Researcher: The target is a putative restriction endonuclease domain-containing protein from Oscillatoriales.

Target sequence: MSLHFARLKTIEKRQQYEQRGIREYWIVDPQARVVMLMVLVNGSYQATEFTGNQQIISRTFPELKLTAEQVLEAA

Starting nanobody, numbered sequentially along the chain: QVQLVESGGGLVQAGGSLRLSCAASGSIGVTLAMGWYRQAPGKERELVAAIDFDGIEIYADSVKGRFTISRDNAKNTVYLQMNSLKPEDTAVYYCNFPVLRGQGDEPVVRYYWGKGTPVTVSS

Folding the sequences together gives this model.
């Protein structure tokens, strides 16, 4: 039940952002301890998951030195 | 109603200096990094300088030693001190902040961009 609703909210936001042409946004999930980068490629989002001390790889700001844990702790 | 507002651009002679500022109006959330980008006519936007959450400074090779980035931690404001300006520095300069916003149970990071401040360096 709860995973279904979380996925539906995520799907709706993805579709809205696709229509607006948002090139990159991140989903921050404190319960799952995950940062997911959503990058618009050829009209659809490609998702990349980051956890723990993995550095976030951002096309918009490739010089970032942030880890997933740092983002989650800021949330 | 959150906006990033750049200021400090203008017309300056080669060899001169300018100081750019960028501040958020209103409550913006948690700023994860602050960057300056520029775009000259007919060219792609390029990174000029950035300062990340840990305070690490990053510069494009073309501006190292001439430009200095800094931030005011309390005001969500980033600055760019531009010295020894050259005509090739002519561009519209934009600030960019990746910001974590979370109300409710779906926090997201979005990028906020300023409208840009033109800088013209004449010989």
């Amino acid at each position: 039940m709860s995973l279904h609703f979380a996925r539906l909210k995520t799907i709706e936001k993805r579709q809205q952002y696709e229509q607006r042409g948002i090139r990159e946004y991140w989903i921050v999930d404190p319960q799952a301890r995950v940062v997911m980068l959503m990058v618009l490629v050829n009209g659809s989002y490609q998702a990349t998951e980051f956890t723990g001390n993995q550095q976030i790889i951002s096309r918009t700001f490739p010089e970032l030195k942030l880890t997933a844990e740092q983002v989650l702790e800021a949330a | 109603q959150v906006q990033l507002v750049e200021s400090g651009g203008g017309l300056v002679q080669a060899g001169g200096s300018l100081r750019l500022s960028c501040a958020a109006s209103g409550s913006i959330g948690v700023t994860l990094a602050m960057g300056w980008y520029r775009q000259a006519p007919g060219k792609e936007r390029e990174l000029v300088a950035a300062i990340d959450f840990d305070g690490i400074e990053i510069y494009a090779d073309s501006v190292k030693g001439r430009f200095t980035i800094s931030r005011d931690n309390a005001k969500n404001t980033v600055y760019l001190q531009m010295n020894s300006l050259k005509p090739e520095d002519t561009a519209v300069y934009y600030c960019n902040f990746p910001v974590l916003r979370g109300q409710g149970d779906e926090p997201v990071v979005r990028y906020y961009w300023g409208k840009g401040t033109p800088v013209t360096v004449s010989s």

Modeller: All structures and binding effects here are computed predictions, not measurements.

Researcher: Take the binder's aspartate 105 to serine, in CDR3. Which way does predicted binding move?

Modeller: Sharply downward. Asp105 forms a salt bridge with the target's Lys9, and with serine the complex has no reliable pose. Losing that charge pair may be the cause. The starting design remains the parent for the next substitution.

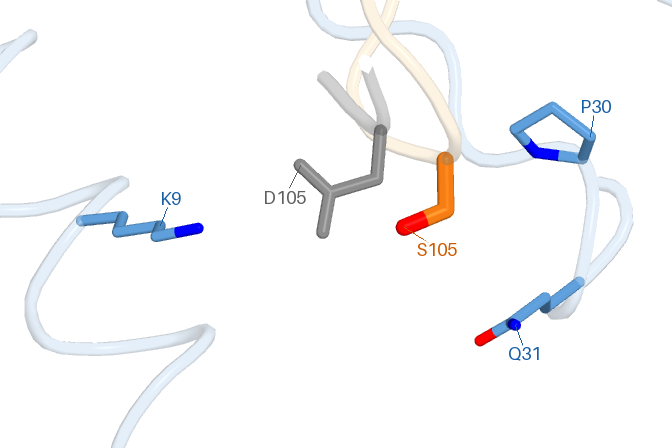
Aspartate 105 to serine, overlaid on the parent's pose near Lys9, with the old side chain gray, the new one orange and target residues blue. Throughout, dashed lines are the polar contacts of just the one model drawn; the text counts only contacts that most of the models share.

Researcher: Suppose I claim that alanine 50 to phenylalanine, in CDR2, gives a better predicted binder. Do you agree?

Modeller: I disagree; it is predicted to bind far worse. Ala50 rests against the target's Phe61, and the variant finds no convincing placement. There is probably no room for another ring there.

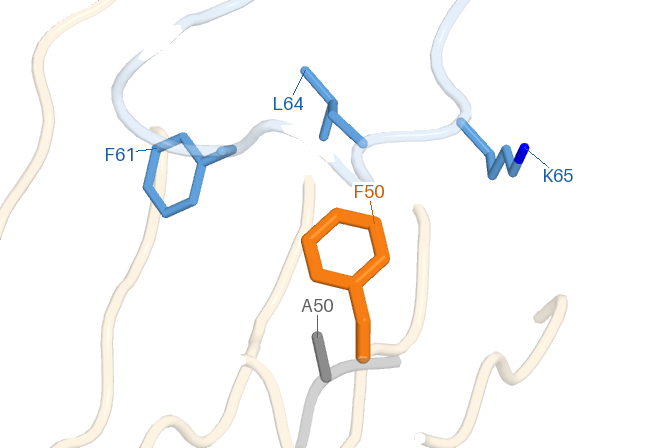
Alanine 50 to phenylalanine, beside the target's Phe61, Leu64 and Lys65.

Researcher: True or false: glutamine 103 to glutamate with glycine 104 to aspartate, both in CDR3, would outperform the parent.

Modeller: True, as modelled. Neither original residue holds a steady contact. Glu103 now makes a salt bridge with the target's Lys13 and a hydrogen bond to Tyr17, while Asp104 grazes Lys9 and Lys13. The binder's Tyr37 loses its hydrogen bond to the target's Thr60 backbone. Negative charge plausibly suits these lysines, though I can't divide the credit. Both substitutions carry forward.

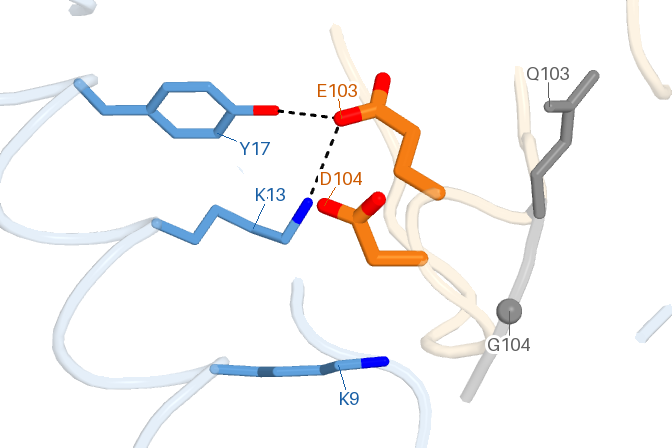
Glutamine 103 to glutamate and glycine 104 to aspartate near the target's Lys9, Lys13 and Tyr17, with the old binder overlaid on the new pose.

Researcher: How does proline 107 to tyrosine, in CDR3, alter the interaction?

Modeller: The predicted interaction is enhanced. Tyr107 keeps proline's backbone hydrogen bond to the target's Val28 and its packing against Val28 and Pro30, and also reaches Ala75. A longer side chain seems to cover more of this nonpolar patch. This becomes the parent.

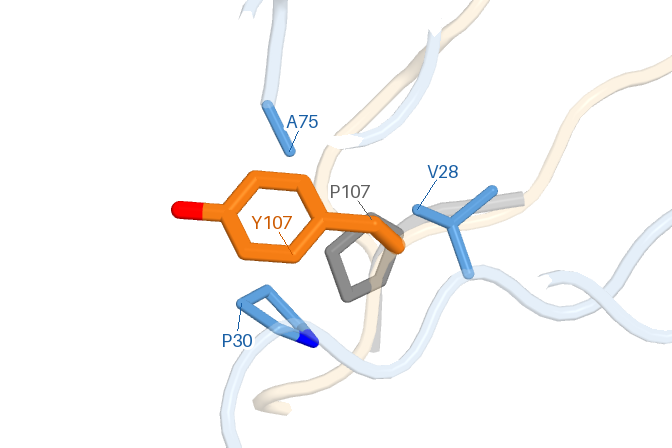
Proline 107 to tyrosine, with the target's Val28, Pro30 and Ala75.

Researcher: In which direction does glutamate 106 to leucine, next door, move binding?

Modeller: Upward, in the prediction. Glu106 has a hydrogen bond to the target's Thr10 and a salt bridge with Lys13. Leucine gives those up and lies against Lys9 and Lys13, presumably using their hydrocarbon stems. The binder's Val108 also shifts from Lys13 to Tyr17 and Tyr25. Leu106 is kept.

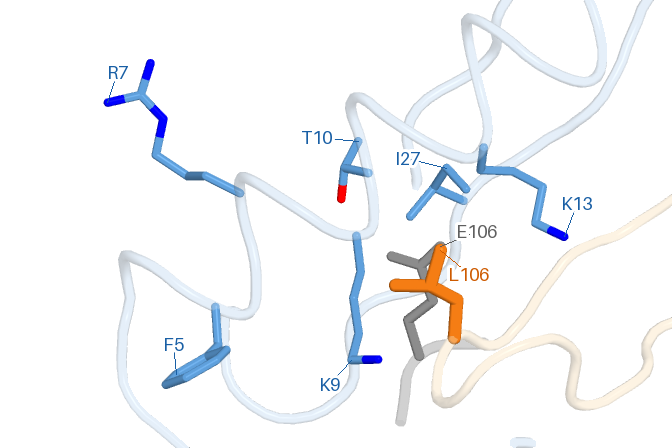
Glutamate 106 to leucine, among the target's Lys9, Thr10, Lys13 and Ile27.

Researcher: My claim is that alanine 33 to isoleucine in CDR1, with aspartate 105 to glycine and tyrosine 111 to phenylalanine in CDR3, beats the parent. Agreed?

Modeller: No, it is expected to bind worse. Ile33 adds the target's Leu64 to its Phe61 contact, but the binder's Leu32 comes off Trp26. Gly105 loses the Lys9 salt bridge. Phe111 keeps the ring's packing but drops the hydrogen bonds to Glu24 and Ser58. Given the serine result, I suspect position 105, though this variant doesn't isolate it. The parent stays.

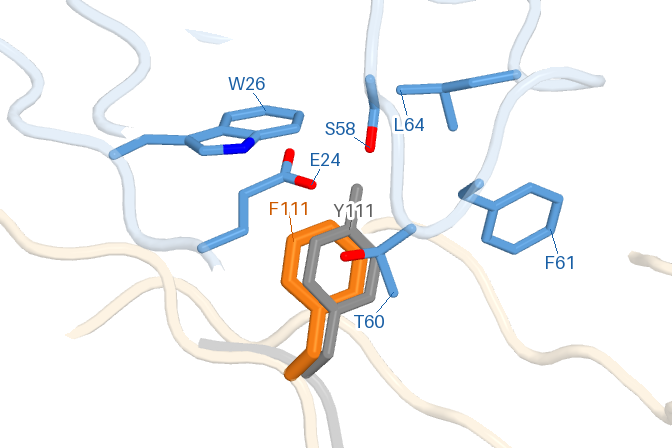
Tyrosine 111 to phenylalanine, with the target's Glu24, Trp26, Ser58, Thr60 and Phe61.

Researcher: True or false: tyrosine 111 to phenylalanine, with aspartate 54 to valine and isoleucine 58 to valine in CDR2, would outperform the parent.

Modeller: True, by prediction. Val54 trades a hydrogen bond to the target's Gln70 for a glancing contact, and Val58 only brushes Glu63 and Lys65, where isoleucine packed against Glu63. Meanwhile the binder's Phe53 settles onto Leu66, Gln70 and Ala74, which may account for the gain. Phe111 still meets Glu24, Trp26, Thr60 and Phe61, so the hydroxyl looks dispensable. No single substitution can be credited, and all three enter the parent.

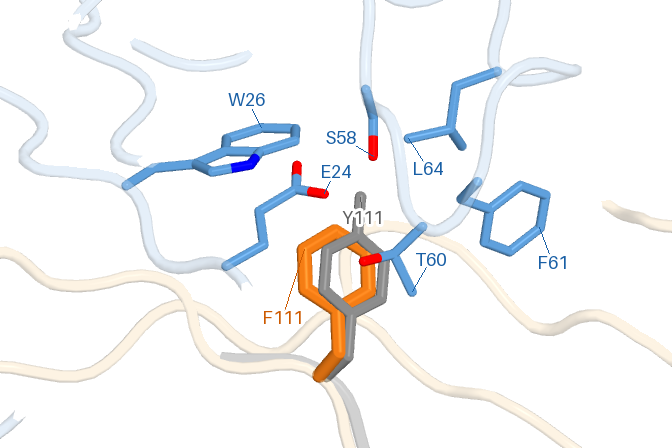
Tyrosine 111 to phenylalanine in this variant, near the target's Glu24, Trp26, Thr60 and Phe61.

Researcher: What does glutamate 103 to aspartate do to the interaction?

Modeller: It leaves predicted binding essentially unaltered. The shorter acid retains the salt bridge with the target's Lys13 but loses the hydrogen bond to Tyr17, which therefore seems optional. The binder's Asp104 loses its own bridge to Lys13, and Leu106 moves from the lysines to the target's Asp29. Glu103 stays.

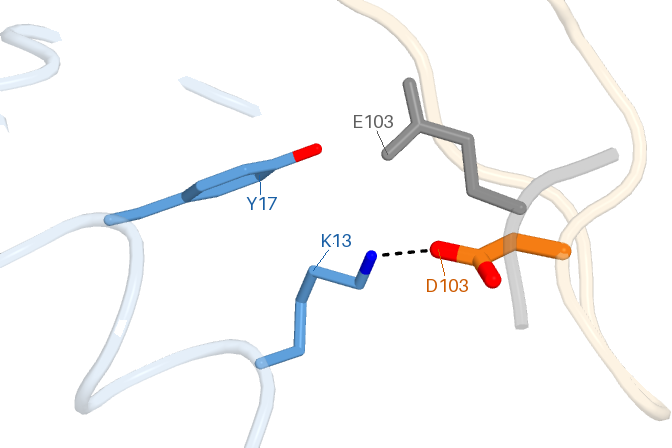
Glutamate 103 to aspartate, beside the target's Lys13 and Tyr17.

Researcher: Does tyrosine 107 to tryptophan send binding up or down?

Modeller: Neither, as computed. Tryptophan makes the same backbone hydrogen bond to the target's Val28 and covers the same Val28, Pro30 and Ala75. The larger ring finds no new partner, and the parent keeps tyrosine.

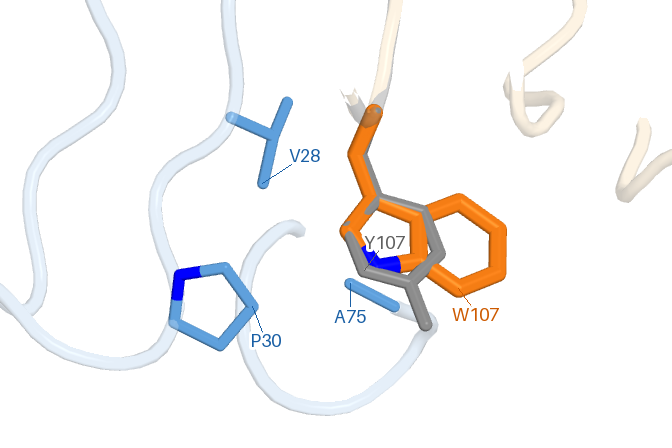
Tyrosine 107 to tryptophan, with the target's Val28, Pro30 and Ala75.

Researcher: Would you agree that leucine 100 to arginine with leucine 106 to proline, both in CDR3, makes a better binder?

Modeller: I would not; predicted binding is far worse. Leu100 nestles against the target's Val28, Ala74 and Ala75, whereas arginine only skims Ala75. Pro106 leaves Lys9 and Lys13 for Ala6 and Asp29, and the binder's Glu103 loses Lys13 and Tyr17. A charge at a nonpolar patch or a reshaped loop could each be responsible. Both leucines stay.

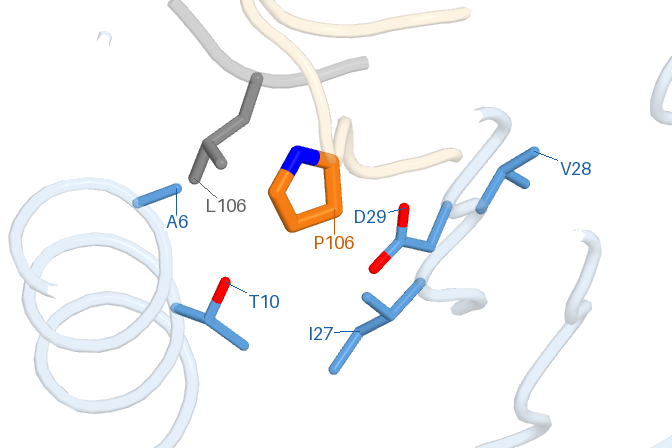
Leucine 106 to proline near the target's Ala6 and Asp29, with the old binder overlaid on the new pose.

Researcher: True or false: leucine 32 to serine, in CDR1, would outperform the parent.

Modeller: False, it is predicted to underperform by a wide margin. Leu32 sits against the target's Trp26 and Val71, and serine holds no lasting contact. The binder's Leu100 also slips off Val28 and Ala74, suggesting that Leu32 supports a wider hydrophobic cluster. It remains in the parent.

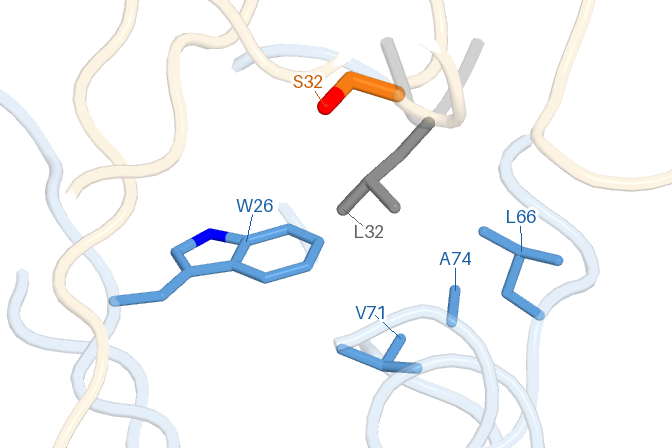
Leucine 32 to serine, with the target's Trp26, Leu66, Val71 and Ala74.

Researcher: How does glutamate 103 to tryptophan affect the interaction?

Modeller: The modelled strength is about unchanged. The salt bridge to the target's Lys13 and hydrogen bond to Tyr17 go, but the ring spreads over Lys9, Thr10, Lys13 and Ile27. The binder's Asp104 switches its salt bridge from Lys13 to Lys9. Packing apparently can replace charge pairing at 103. The parent is unchanged.

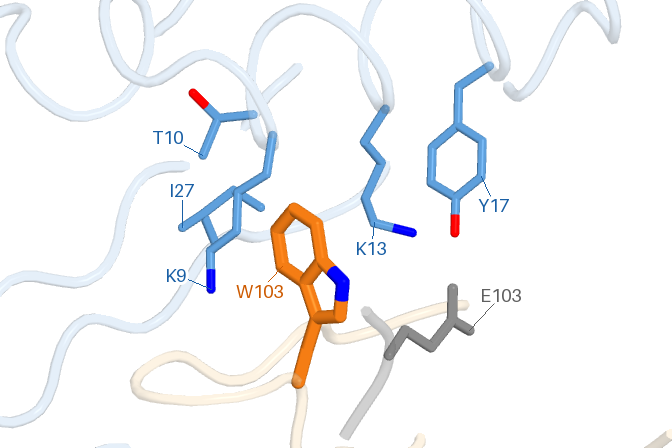
Glutamate 103 to tryptophan, among the target's Lys9, Thr10, Lys13, Tyr17 and Ile27.

Researcher: Which direction for arginine 110 to tyrosine, in CDR3?

Modeller: Downward; predicted binding deteriorates. Arg110 lies against the target's Tyr17 and Ile22, close to the like charge of Arg20. Tyrosine removes that repulsion, hydrogen-bonds to Arg20 and keeps Ile22, but loses Tyr17. The binder's Glu103 also loses Tyr17, and Asp104 loses Lys13. Those two losses were tolerated with aspartate at 103, so arginine's own packing may be what matters. Arg110 stays.

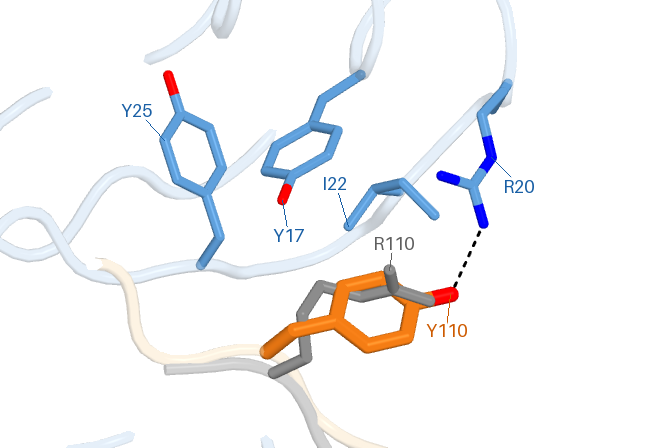
Arginine 110 to tyrosine, with the target's Tyr17, Arg20, Ile22 and Tyr25.

Researcher: Here is a claim in CDR3: asparagine 96 to leucine, aspartate 104 to arginine and phenylalanine 111 to lysine together improve on the parent. Do you agree?

Modeller: I disagree; the prediction is much worse. Position 96 is marginal with either residue. Arg104 replaces a salt bridge to the target's Lys13 with a positive charge near Lys9. Lys111 keeps Thr60 and Phe61 but loses Glu24 and Trp26, and the binder's Ala33 and Ala50 both come away from Phe61. Repulsion and the missing ring are both plausible causes. None of these is kept.

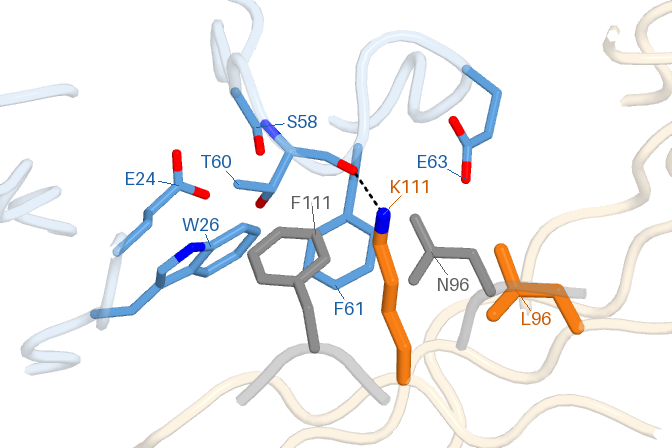
Phenylalanine 111 to lysine and asparagine 96 to leucine, near the target's Glu24, Trp26, Thr60, Phe61 and Glu63.

Researcher: True or false: tyrosine 107 to lysine would outperform the parent.

Modeller: False, the two are predicted to tie. Lysine preserves the backbone hydrogen bond to the target's Val28 and the contacts with Val28, Pro30 and Ala75, although the binder's Trp113 leaves Thr60. Since tyrosine, tryptophan and lysine all serve, reach seems to count more than aromaticity. Tyr107 stays.

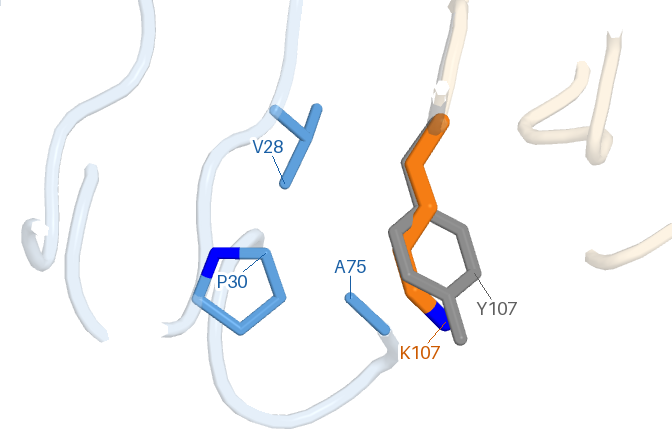
Tyrosine 107 to lysine, with the target's Val28, Pro30 and Ala75.

Researcher: What happens to the interaction with proline 98 to arginine, valine 108 to threonine and phenylalanine 111 to lysine, all in CDR3?

Modeller: It is greatly diminished in the prediction, with no dependable pose. In the parent, Pro98 and Phe111 both touch the target's Phe61, and Val108 meets Tyr17 and Tyr25. Each substitution puts a polar or charged group against aromatic surface, a likely mismatch, but their effects can't be separated. The parent stands.

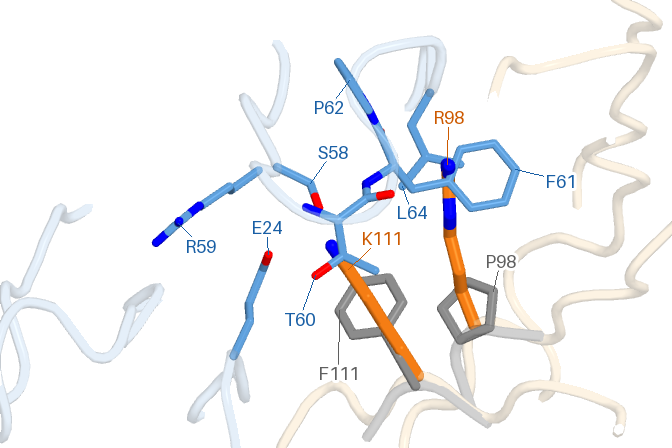
Phenylalanine 111 to lysine and proline 98 to arginine, overlaid on the parent's pose near the target's Glu24, Thr60 and Phe61.

Researcher: Does valine 54 to threonine, in CDR2, move binding either way?

Modeller: No real change is predicted. Valine only grazes the target's Gln70, and the similarly shaped threonine grazes Gln70 and Leu66. The position looks peripheral, and valine stays.

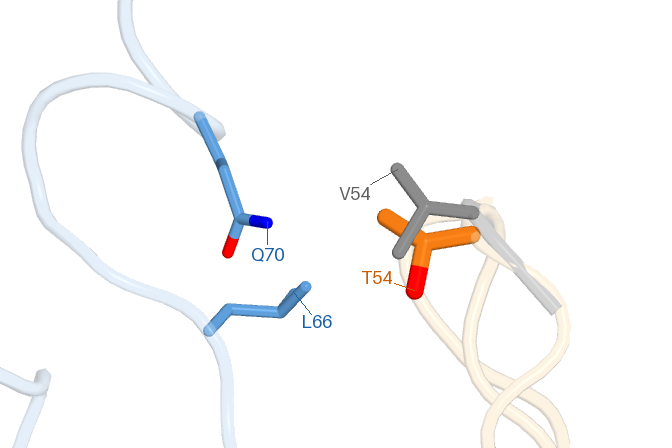
Valine 54 to threonine, beside the target's Leu66 and Gln70.

Researcher: Suppose I claim that aspartate 104 to proline with valine 109 to isoleucine, both in CDR3, gives a better binder. Agree or disagree?

Modeller: Disagree; it is predicted to bind far worse. Ile109 keeps the backbone hydrogen bond and packing with the target's Trp26, and adds Val28. Pro104 loses the Lys13 salt bridge and just brushes Pro30. The binder's Glu103 loses Lys13 and Tyr17, and Leu100 loses Ala74. Proline may distort the loop, though crowding by isoleucine isn't excluded. Neither is kept.

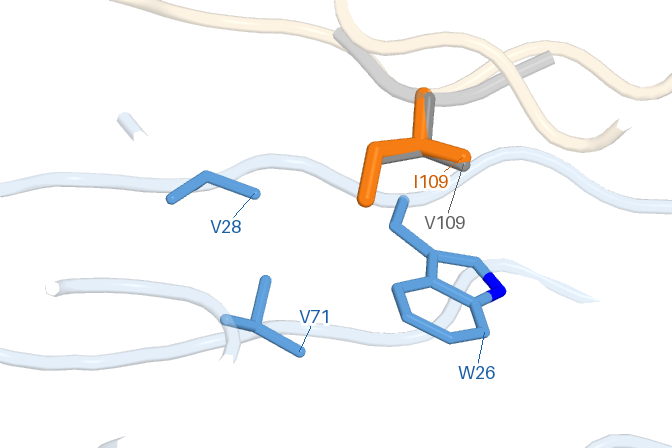
Valine 109 to isoleucine, with the target's Trp26, Val28 and Val71.

Researcher: Which design is best overall?

Modeller: The current parent, carrying Val54, Val58, Glu103, Asp104, Leu106, Tyr107 and Phe111. It is predicted to bind far better than the start, with a confidently modelled interface.

Its sequence is: QVQLVESGGGLVQAGGSLRLSCAASGSIGVTLAMGWYRQAPGKERELVAAIDFVGIEVYADSVKGRFTISRDNAKNTVYLQMNSLKPEDTAVYYCNFPVLRGEDDLYVVRFYWGKGTPVTVSS

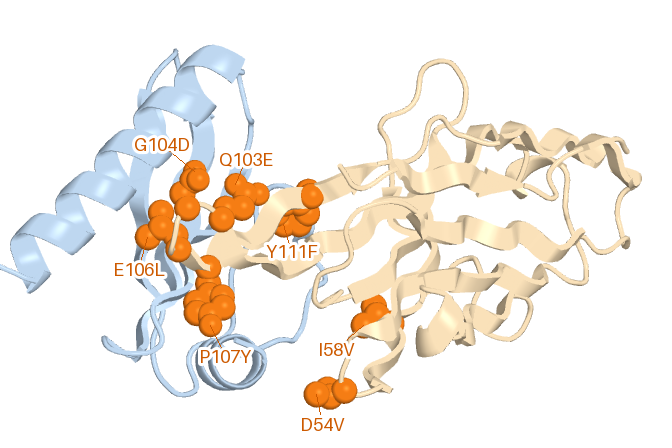
The final complex, with the target pale blue, the binder pale orange and side chains that differ from the start as orange spheres.

Researcher: What does this target want from a binder?

Modeller: The predictions favor a CDR3 that pairs its backbone, at 107 and 109, with the target's strand at Val28 and Trp26, surrounded by nonpolar packing. That means the binder's Leu32 against Trp26 and Val71, Leu100 against Val28, Ala74 and Ala75, and Phe53 against Leu66, Gln70 and Ala74. Around the target's Phe61, they favor a small residue at 50, with Ala33, Pro98 and an aromatic ring at 111.

Facing the target's Lys9 and Lys13, they favor aspartate at 105, probably an acid at 104, and leucine at 106. Position 103 accepts either acid or tryptophan, 107 suits a long side chain reaching Ala75, and 110 does better with arginine than tyrosine despite the target's nearby Arg20.

They argue against bulk at 50, serine at 32 and removing the acid at 105. On weaker evidence, from combined substitutions, they also disfavor proline at 104 or 106 and positive charge at 98, 100, 104 or 111.